# A helical minibinder against archaeal acylphosphatase

Target, an acylphosphatase from Archaea: MKARLVIEGNVQGVSYRAFVKQIARGLGIKGLVRNLEDVGVEIFCECTKEVLQNFVEMIDKKGDPKEVFSLNVEKINIYNEGEKGYMNPPEEFKTFDVDYGIELTSYQKEYLELQDKIILQCCLQGDC

Starting binder, 66 residues: NNEERAEEKRRALRILRKGTNFIMRELRKQEKARKKGEPDKAAERRLEELMEVLSKFAILIAKKFQ

Computed backbone of the complex, before any changes:
């Protein structure tokens, strides 16, 4: 099944997209995640209903709402294919990736991925 | 001690987050300028130098706090 998720909260600029990618790949989900133009994050995914439930639970990360660099999901809006609010993804998915919204060289993409990987590894040890 | 080390780690991670967010903002500015036919090559060069510095810093953090 296909779904579109819209994530509200302090989720931009805090490595949330990289966190989502890590979880989605661990569950075998195909799709992509990107920042919305103003606030929030948008996820397109293709998986079973049961995997989607696990995914939503795992990405519903709570933090300190008063901290500007604390990842905090406030709301997850779910639009299944055929429902009002669903949108078709820009392309067919082979795996799960981050859409940065601009064209990047390979070097620039590797740079961004490295930064997020290091931040997430350090944060999973409890310091974020 | 452990608390001083944890605080040093948090400060280092904030520097990485701030630096990465700045790089993304500058890359967006450069894409806009390029699409207008007005690339700022000096700014592009400065950004590449900053990315190299922050990459080395990130590697040091990973080695130190791993």
């Amino acid at each position: 099944m296909k779904a579109r998720l819209v994530i509200e909260g302090n989720v931009q600029g805090v490595s949330y997209r990289a966190f989502v990618k890590q979880i989605a790949r661990g569950l075998g989900i195909k799709g992509l995640v990107r920042n919305l133009e103003d606030v929030g994050v948008e996820i397109f995914c293709e998986c079973t209903k049961e995997v989607l439930q696990n995914f939503v639970e795992m990405i519903d990360k709570k933090g300190d709402p008063k901290e500007v660099f604390s990842l905090n999901v406030e709301k997850i809006n779910i639009y299944n294919e055929g429902e009002k609010g669903y949108m078709n993804p820009p392309e067919e998915f082979k795996t799960f990736d981050v859409d940065y919204g601009i064209e990047l060289t390979s070097y620039q993409k590797e740079y961004l991925e490295l930064q997020d990987k290091i931040i997430l590894q350090c944060c999973l040890q409890g310091d974020c | 001690n452990n608390e001083e080390r944890a605080e040093e780690k948090r400060r280092a991670l904030r520097i990485l987050r701030k630096g990465t967010n700045f790089i993304m903002r500058e890359l967006r500015k450069q894409e806009k300028a390029r699409k207008k036919g007005e690339p700022d090559k000096a700014a592009e060069r400065r950004l590449e130098e900053l990315m190299e510095v922050l990459s080395k810093f990130a590697i040091l953090i990973a080695k130190k706090f791993q």

The site combined a helical stretch of the target, from Tyr107 to Gln125, with loops bearing Gly13, Phe69, Ile102 and Asp127. Binder helix 1 made most of the contacts, while helix 2 rested mainly against target Tyr111. All structures and outcomes here were computed from a structural model and remain unverified by experiment.

Each mutant was made from the working design, meaning the best binder up to that point. Its edits were carried forward only where stated.

## The target's helical face and flanking loops

The Lys9Leu, Leu16Ser and Met51Ile mutant was predicted to associate far less readily than the starting design. Binder Lys9 had formed a salt bridge with target Asp127 and hydrogen bonds with Gln125 and the Cys122 backbone. Binder Leu16 had covered target Ile119, and Met51 had lain against target Tyr107, Gln108 and Tyr111. The mutant could not be placed reliably, leaving its own contacts unknown.

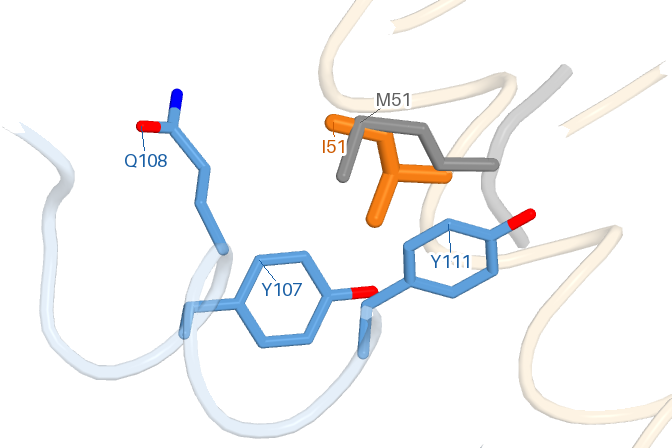
Met51Ile beside target Tyr107, Gln108 and Tyr111, with the old side chain gray, the new one orange and target residues blue. Dashes in these pictures mark polar contacts in a single prediction; the text goes by what most predictions agree on, which may be fewer bonds.

Scoring Met51Val with Leu54Thr suggested far poorer binding. Both original side chains had leaned on target Tyr111, and no dependable binding arrangement emerged without them. Shorter, beta-branched residues may have reached the ring poorly or weakened helix 2.

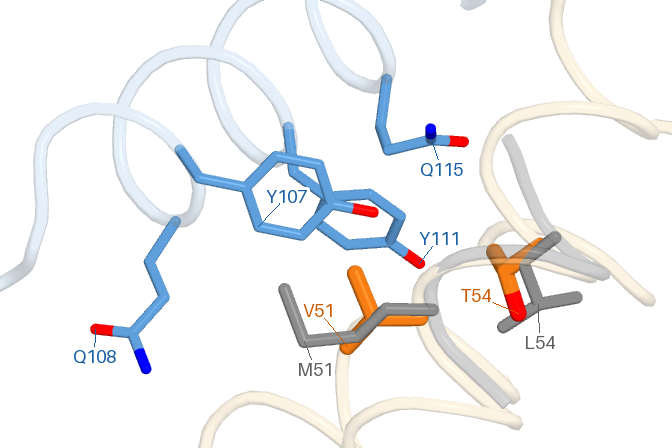
Met51Val and Leu54Thr laid onto the earlier design's pose, with target Tyr107, Gln108, Tyr111 and Gln115.

Leu27Ala with Arg28Glu amounted to a predicted downgrade to binding. Binder Leu27 had rested on target Gln108, which alanine only grazed, while Glu28 kept arginine's contact with target Ile102. Binder Thr20 gained a hydrogen bond to target Tyr111, but binder Glu31 now sat near target Glu103. Thinner packing and charge repulsion may both have contributed.

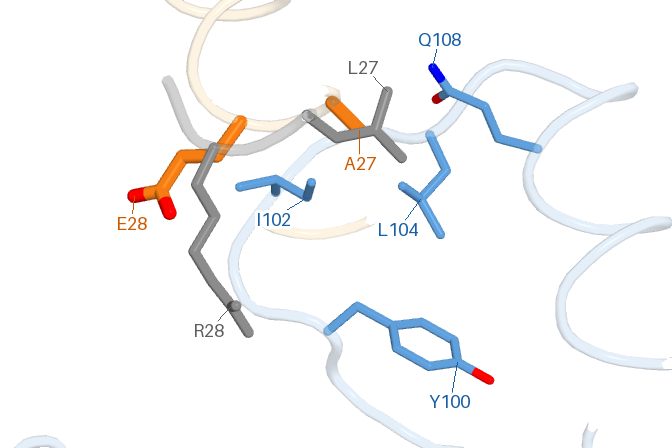
Leu27Ala and Arg28Glu with target Tyr100, Ile102, Leu104 and Gln108.

The Met24Ser and Glu31His mutant was expected to associate much less readily than the working design. Binder Met24 had nestled against target Tyr100 and Leu112, while Glu31 had touched target Ile102 and hydrogen-bonded to the Glu103 backbone. The modelled complex was too uncertain to show what replaced these contacts.

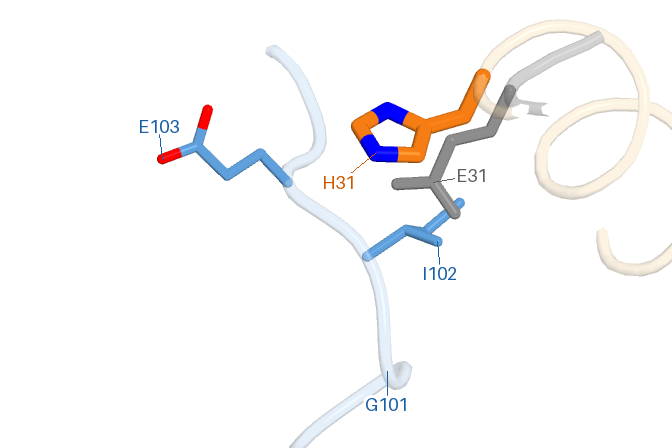
Glu31His with target Gly101, Ile102 and Glu103.

Modelling Asn21Asp with Arg34Lys suggested poorer binding. Binder Asn21 had hydrogen-bonded to the backbone of target Gly13, but aspartate held no lasting contact, and binder Lys18 left target Phe69. Position 34 had no stable contact in either form, so losing asparagine's hydrogen-bond donor seemed the likelier cause.

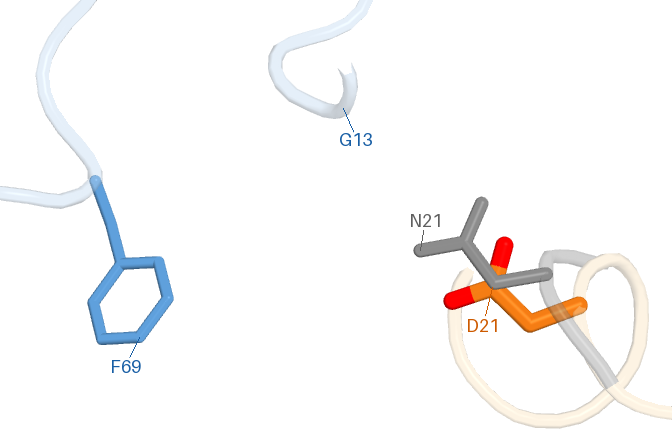
Asn21Asp with target Gly13 and Phe69.

## The patches around target Cys122 and Leu112

Leu13Val with Arg28Lys was a predicted upgrade to binding, and this mutant became the working design. Binder Leu13 had touched target Ile119 and Cys122, whereas valine sat against Cys122 and Cys128. Binder Lys28 stayed on target Ile102, and binder Arg17 gained contact with target Val14. The smaller valine may have let helix 1 settle more comfortably.

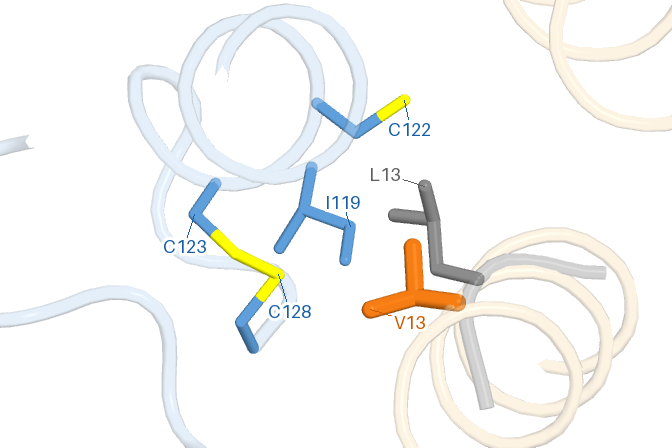
Leu13Val with target Ile119, Cys122, Cys123 and Cys128.

The Val13Leu and Met24Lys mutant was predicted to associate far less readily. The restored leucine lost target Cys128. Binder Lys24 formed a salt bridge with target Asp116, but gave up methionine's contacts with Tyr100 and Ile102 and lay near the positive charge of target Arg17. That repulsion, along with reduced helix 2 packing, may have outweighed the new bridge.

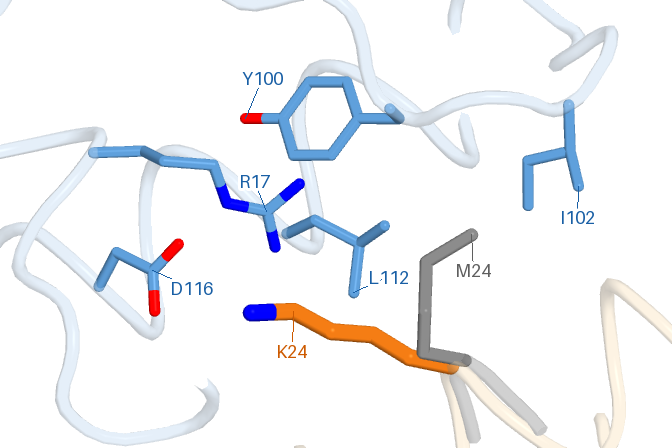
Met24Lys with target Arg17, Tyr100, Ile102, Leu112 and Asp116.

Scoring Val13Ile with Ile23Met pointed to much poorer predicted binding. Binder Met23 kept target Tyr111 and added Leu112, but Ile13 lost target Cys128. Binder Arg17 also let go of target Val14 and the Phe69 backbone, while binder Leu16 moved from target Ile119 to Gln115. Together these changes suggested an unfavorable shift of helix 1.

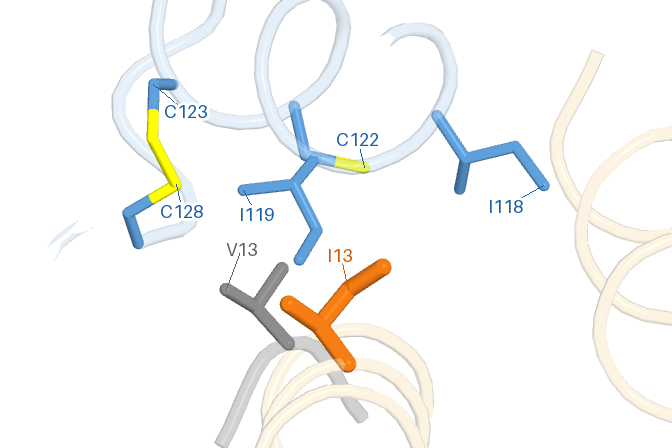
Val13Ile with target Ile118, Ile119, Cys122, Cys123 and Cys128.

Arg14Lys, Met24Ala and Lys28Leu together were a large downgrade to modelled binding. Binder Lys14 stayed on target Phe69, but Ala24 retained only target Leu112, and Leu28 traded target Ile102 for Leu104. Binder Glu31 also left Ile102 and moved its hydrogen bond from the target's Glu103 backbone to Gln108. Uncovering Ile102 probably contributed.

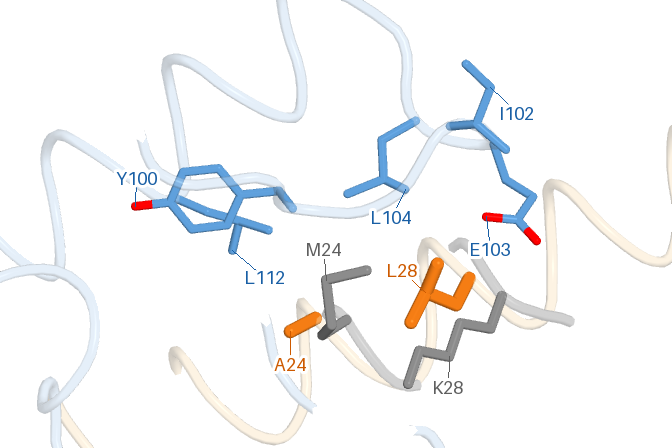
Met24Ala and Lys28Leu with target Tyr100, Ile102, Glu103, Leu104 and Leu112.

## Along helix 1, from target Asp127 to Ile102

The Leu16Gly, Glu31Asp and Glu48Leu mutant was computed to associate far less readily. Glycine, which tends to destabilize helices, scarcely reached target Ile119, and the shorter Asp31 lost the hydrogen bond to the target's Glu103 backbone. Binder Leu48 improved contact with target Tyr107, but binder Thr20 and Met24 came away from target Gln115 and Leu112, respectively.

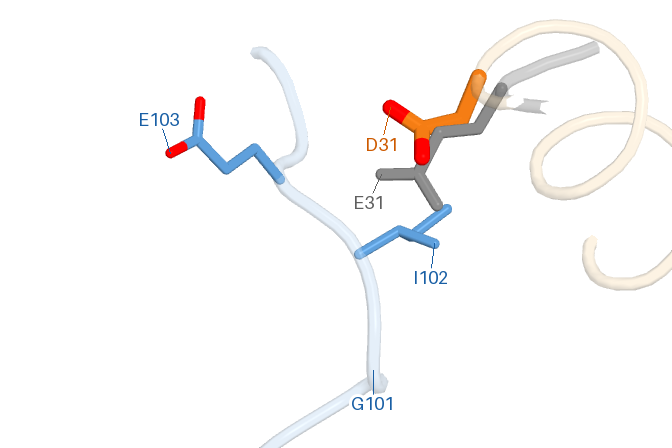
Glu31Asp with target Gly101, Ile102 and Glu103.

Modelling Lys9Arg with Ile59Phe suggested essentially unchanged binding. Arginine lost lysine's hydrogen bond to target Gln125 but preserved the Asp127 salt bridge and Cys122 contact, which may have sufficed. Binder position 59 went from brushing target Ile118 to no lasting contact.

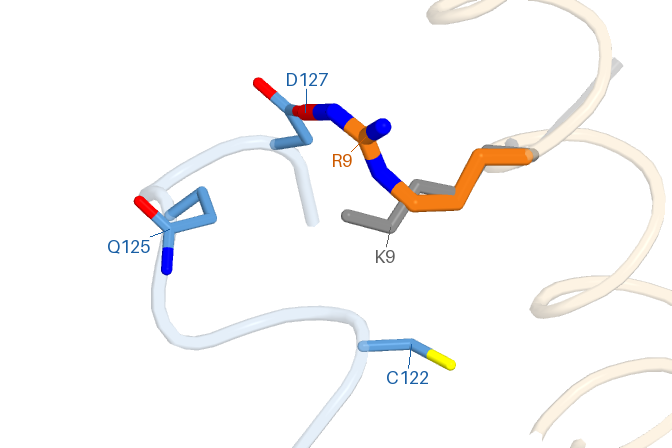
Lys9Arg with target Cys122, Gln125 and Asp127.

Lys18Leu with Lys28Arg was roughly neutral for predicted binding. Binder position 18 still met target Phe69, and position 28 still met target Ile102, probably through side-chain carbons in each case. Tolerance of the restored arginine hinted that Leu13Val had supplied the earlier gain, though that edit was never tested alone.

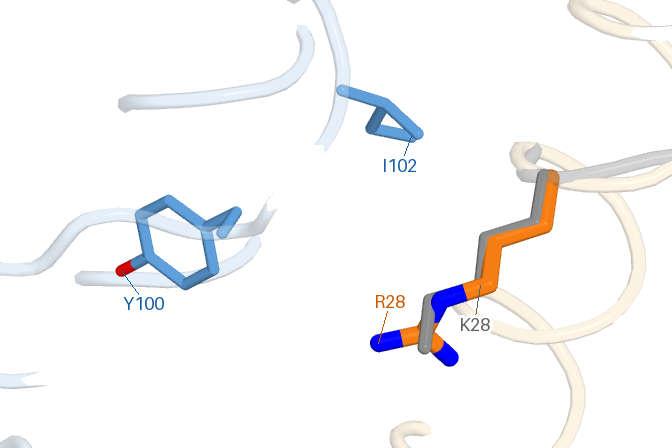
Lys28Arg with target Tyr100 and Ile102.

The Leu16Ala and Glu31Asp mutant was expected to associate much less readily. Alanine still touched target Ile119, but Asp31 again lacked the backbone hydrogen bond, and binder Thr20 again left target Gln115. Since alanine favors helices, shortening one or both side chains fitted these two Asp31 mutants better than glycine's flexibility alone.

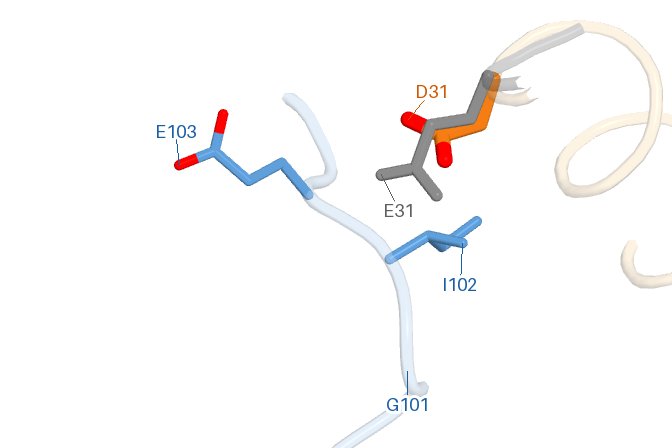
Glu31Asp beside target Gly101, Ile102 and Glu103.

## Target Tyr111 and the neighboring loop

Scoring Ile23Leu with Phe65Pro suggested far poorer binding in the model. Binder Leu23 remained on target Tyr111, while proline lost phenylalanine's faint contact with target Gln125. Binder Gln66 gained a hydrogen bond to Gln125, and binder Lys9 lost its packing against target Cys122. These modest changes did not explain so large a drop, although proline may have distorted the end of helix 2.

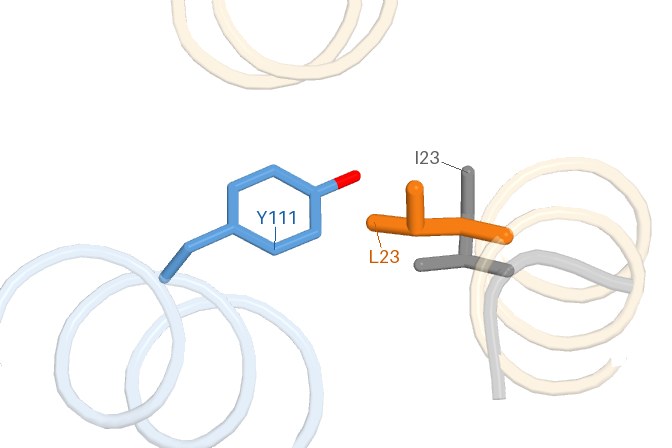
Ile23Leu with target Tyr111.

Ala12Ser, Met24Glu and Glu31Tyr together were a predicted upgrade to binding, and all three entered the working design. Binder Glu24 exchanged methionine's nonpolar contacts for a salt bridge with target Arg17, the charge that lysine had faced earlier. Binder Tyr31 lost the backbone hydrogen bond but lay against target Ile102 and Glu103, suggesting that a ring could stand in for it. Binder position 12 made no lasting contact before or after.

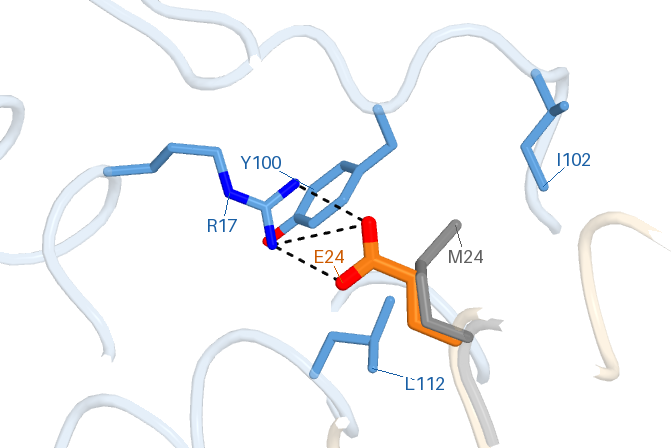
Met24Glu with target Arg17, Tyr100, Ile102 and Leu112.

The Met51Arg and Phe65Leu mutant was predicted to associate far less readily. Arginine kept target Tyr111 but lost Tyr107 and Gln108. Binder Leu65 reached target Gln121, Cys122 and Gln125, while binder Lys9 lost its Cys122 packing, Gln125 hydrogen bond and Asp127 salt bridge. Losses at either end could have been responsible.

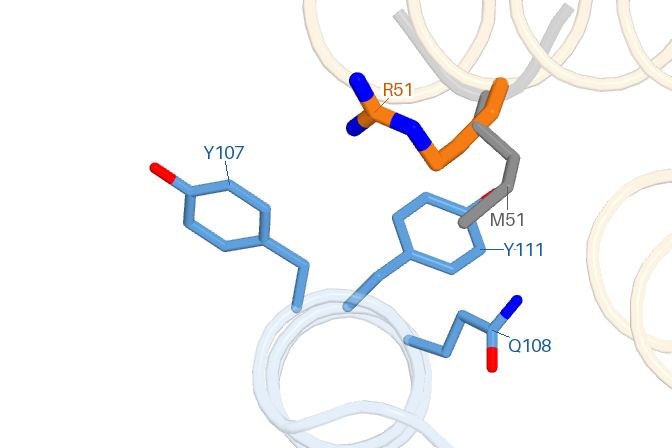
Met51Arg with target Tyr107, Gln108 and Tyr111.

Modelling Leu27Phe with Tyr31Trp suggested better binding, and both edits were kept. Phenylalanine retained target Leu104 and Gln108 and added Leu112, while tryptophan stayed on target Ile102 and Glu103. Binder Glu24 also reached Leu112. Broader packing probably outweighed the loss of binder Lys9's hydrogen bond to target Gln125 and binder Met51's contact with Gln108.

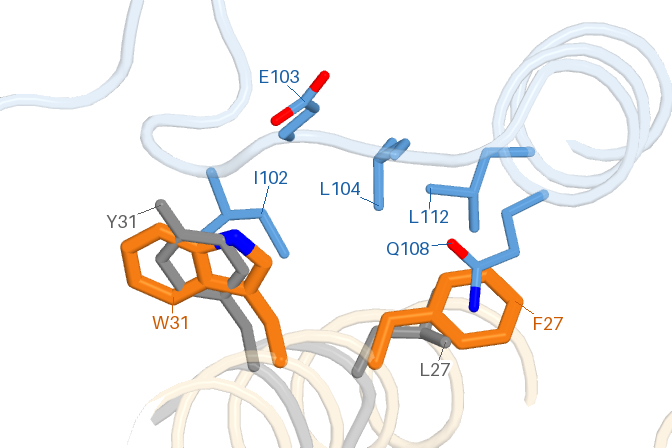
Leu27Phe and Tyr31Trp with target Ile102, Glu103, Leu104, Gln108 and Leu112.

## The whole interface

The best design overall: NNEERAEEKRRSVRILRKGTNFIEREFKKQWKARKKGEPDKAAERRLEELMEVLSKFAILIAKKFQ

It carried Ala12Ser, Leu13Val, Met24Glu, Leu27Phe, Arg28Lys and Glu31Trp. Its predicted binding was far better than the starting design's, and its interface was modelled with confidence.

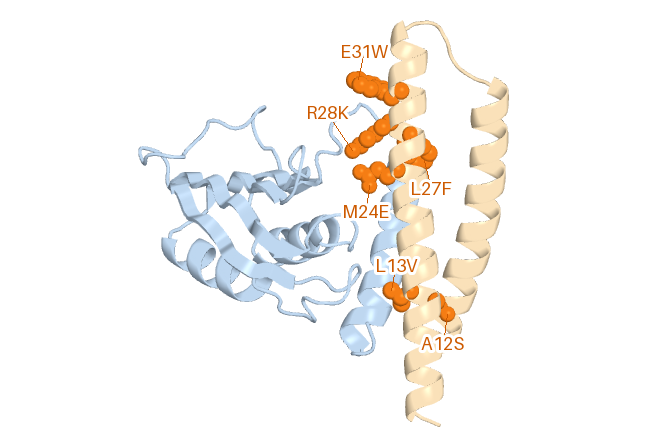
The final complex, with the target pale blue, the binder pale orange and side chains that differ from the start as orange spheres.

The predictions favored an interface carried by binder helix 1, with aromatic rings at 27 and 31 over the target's Ile102 to Leu104 loop, glutamate at 24 facing target Arg17, and a compact valine at 13 beside target Cys128. These edits arrived in combinations, so their individual benefits were inferred.

Support came from binder Leu16 on target Ile119, binder Arg17 and Asn21 bonded to the backbones of target Phe69 and Gly13, and binder Met51 against target Tyr107 and Tyr111. Lysine or arginine appeared to suit binder positions 9 and 28.

The predictions disfavored mutants with small side chains at binder positions 16, 24 or 27, lysine at 24, aspartate at 21 or 31, beta-branched residues or arginine at 51, or proline at the end of helix 2.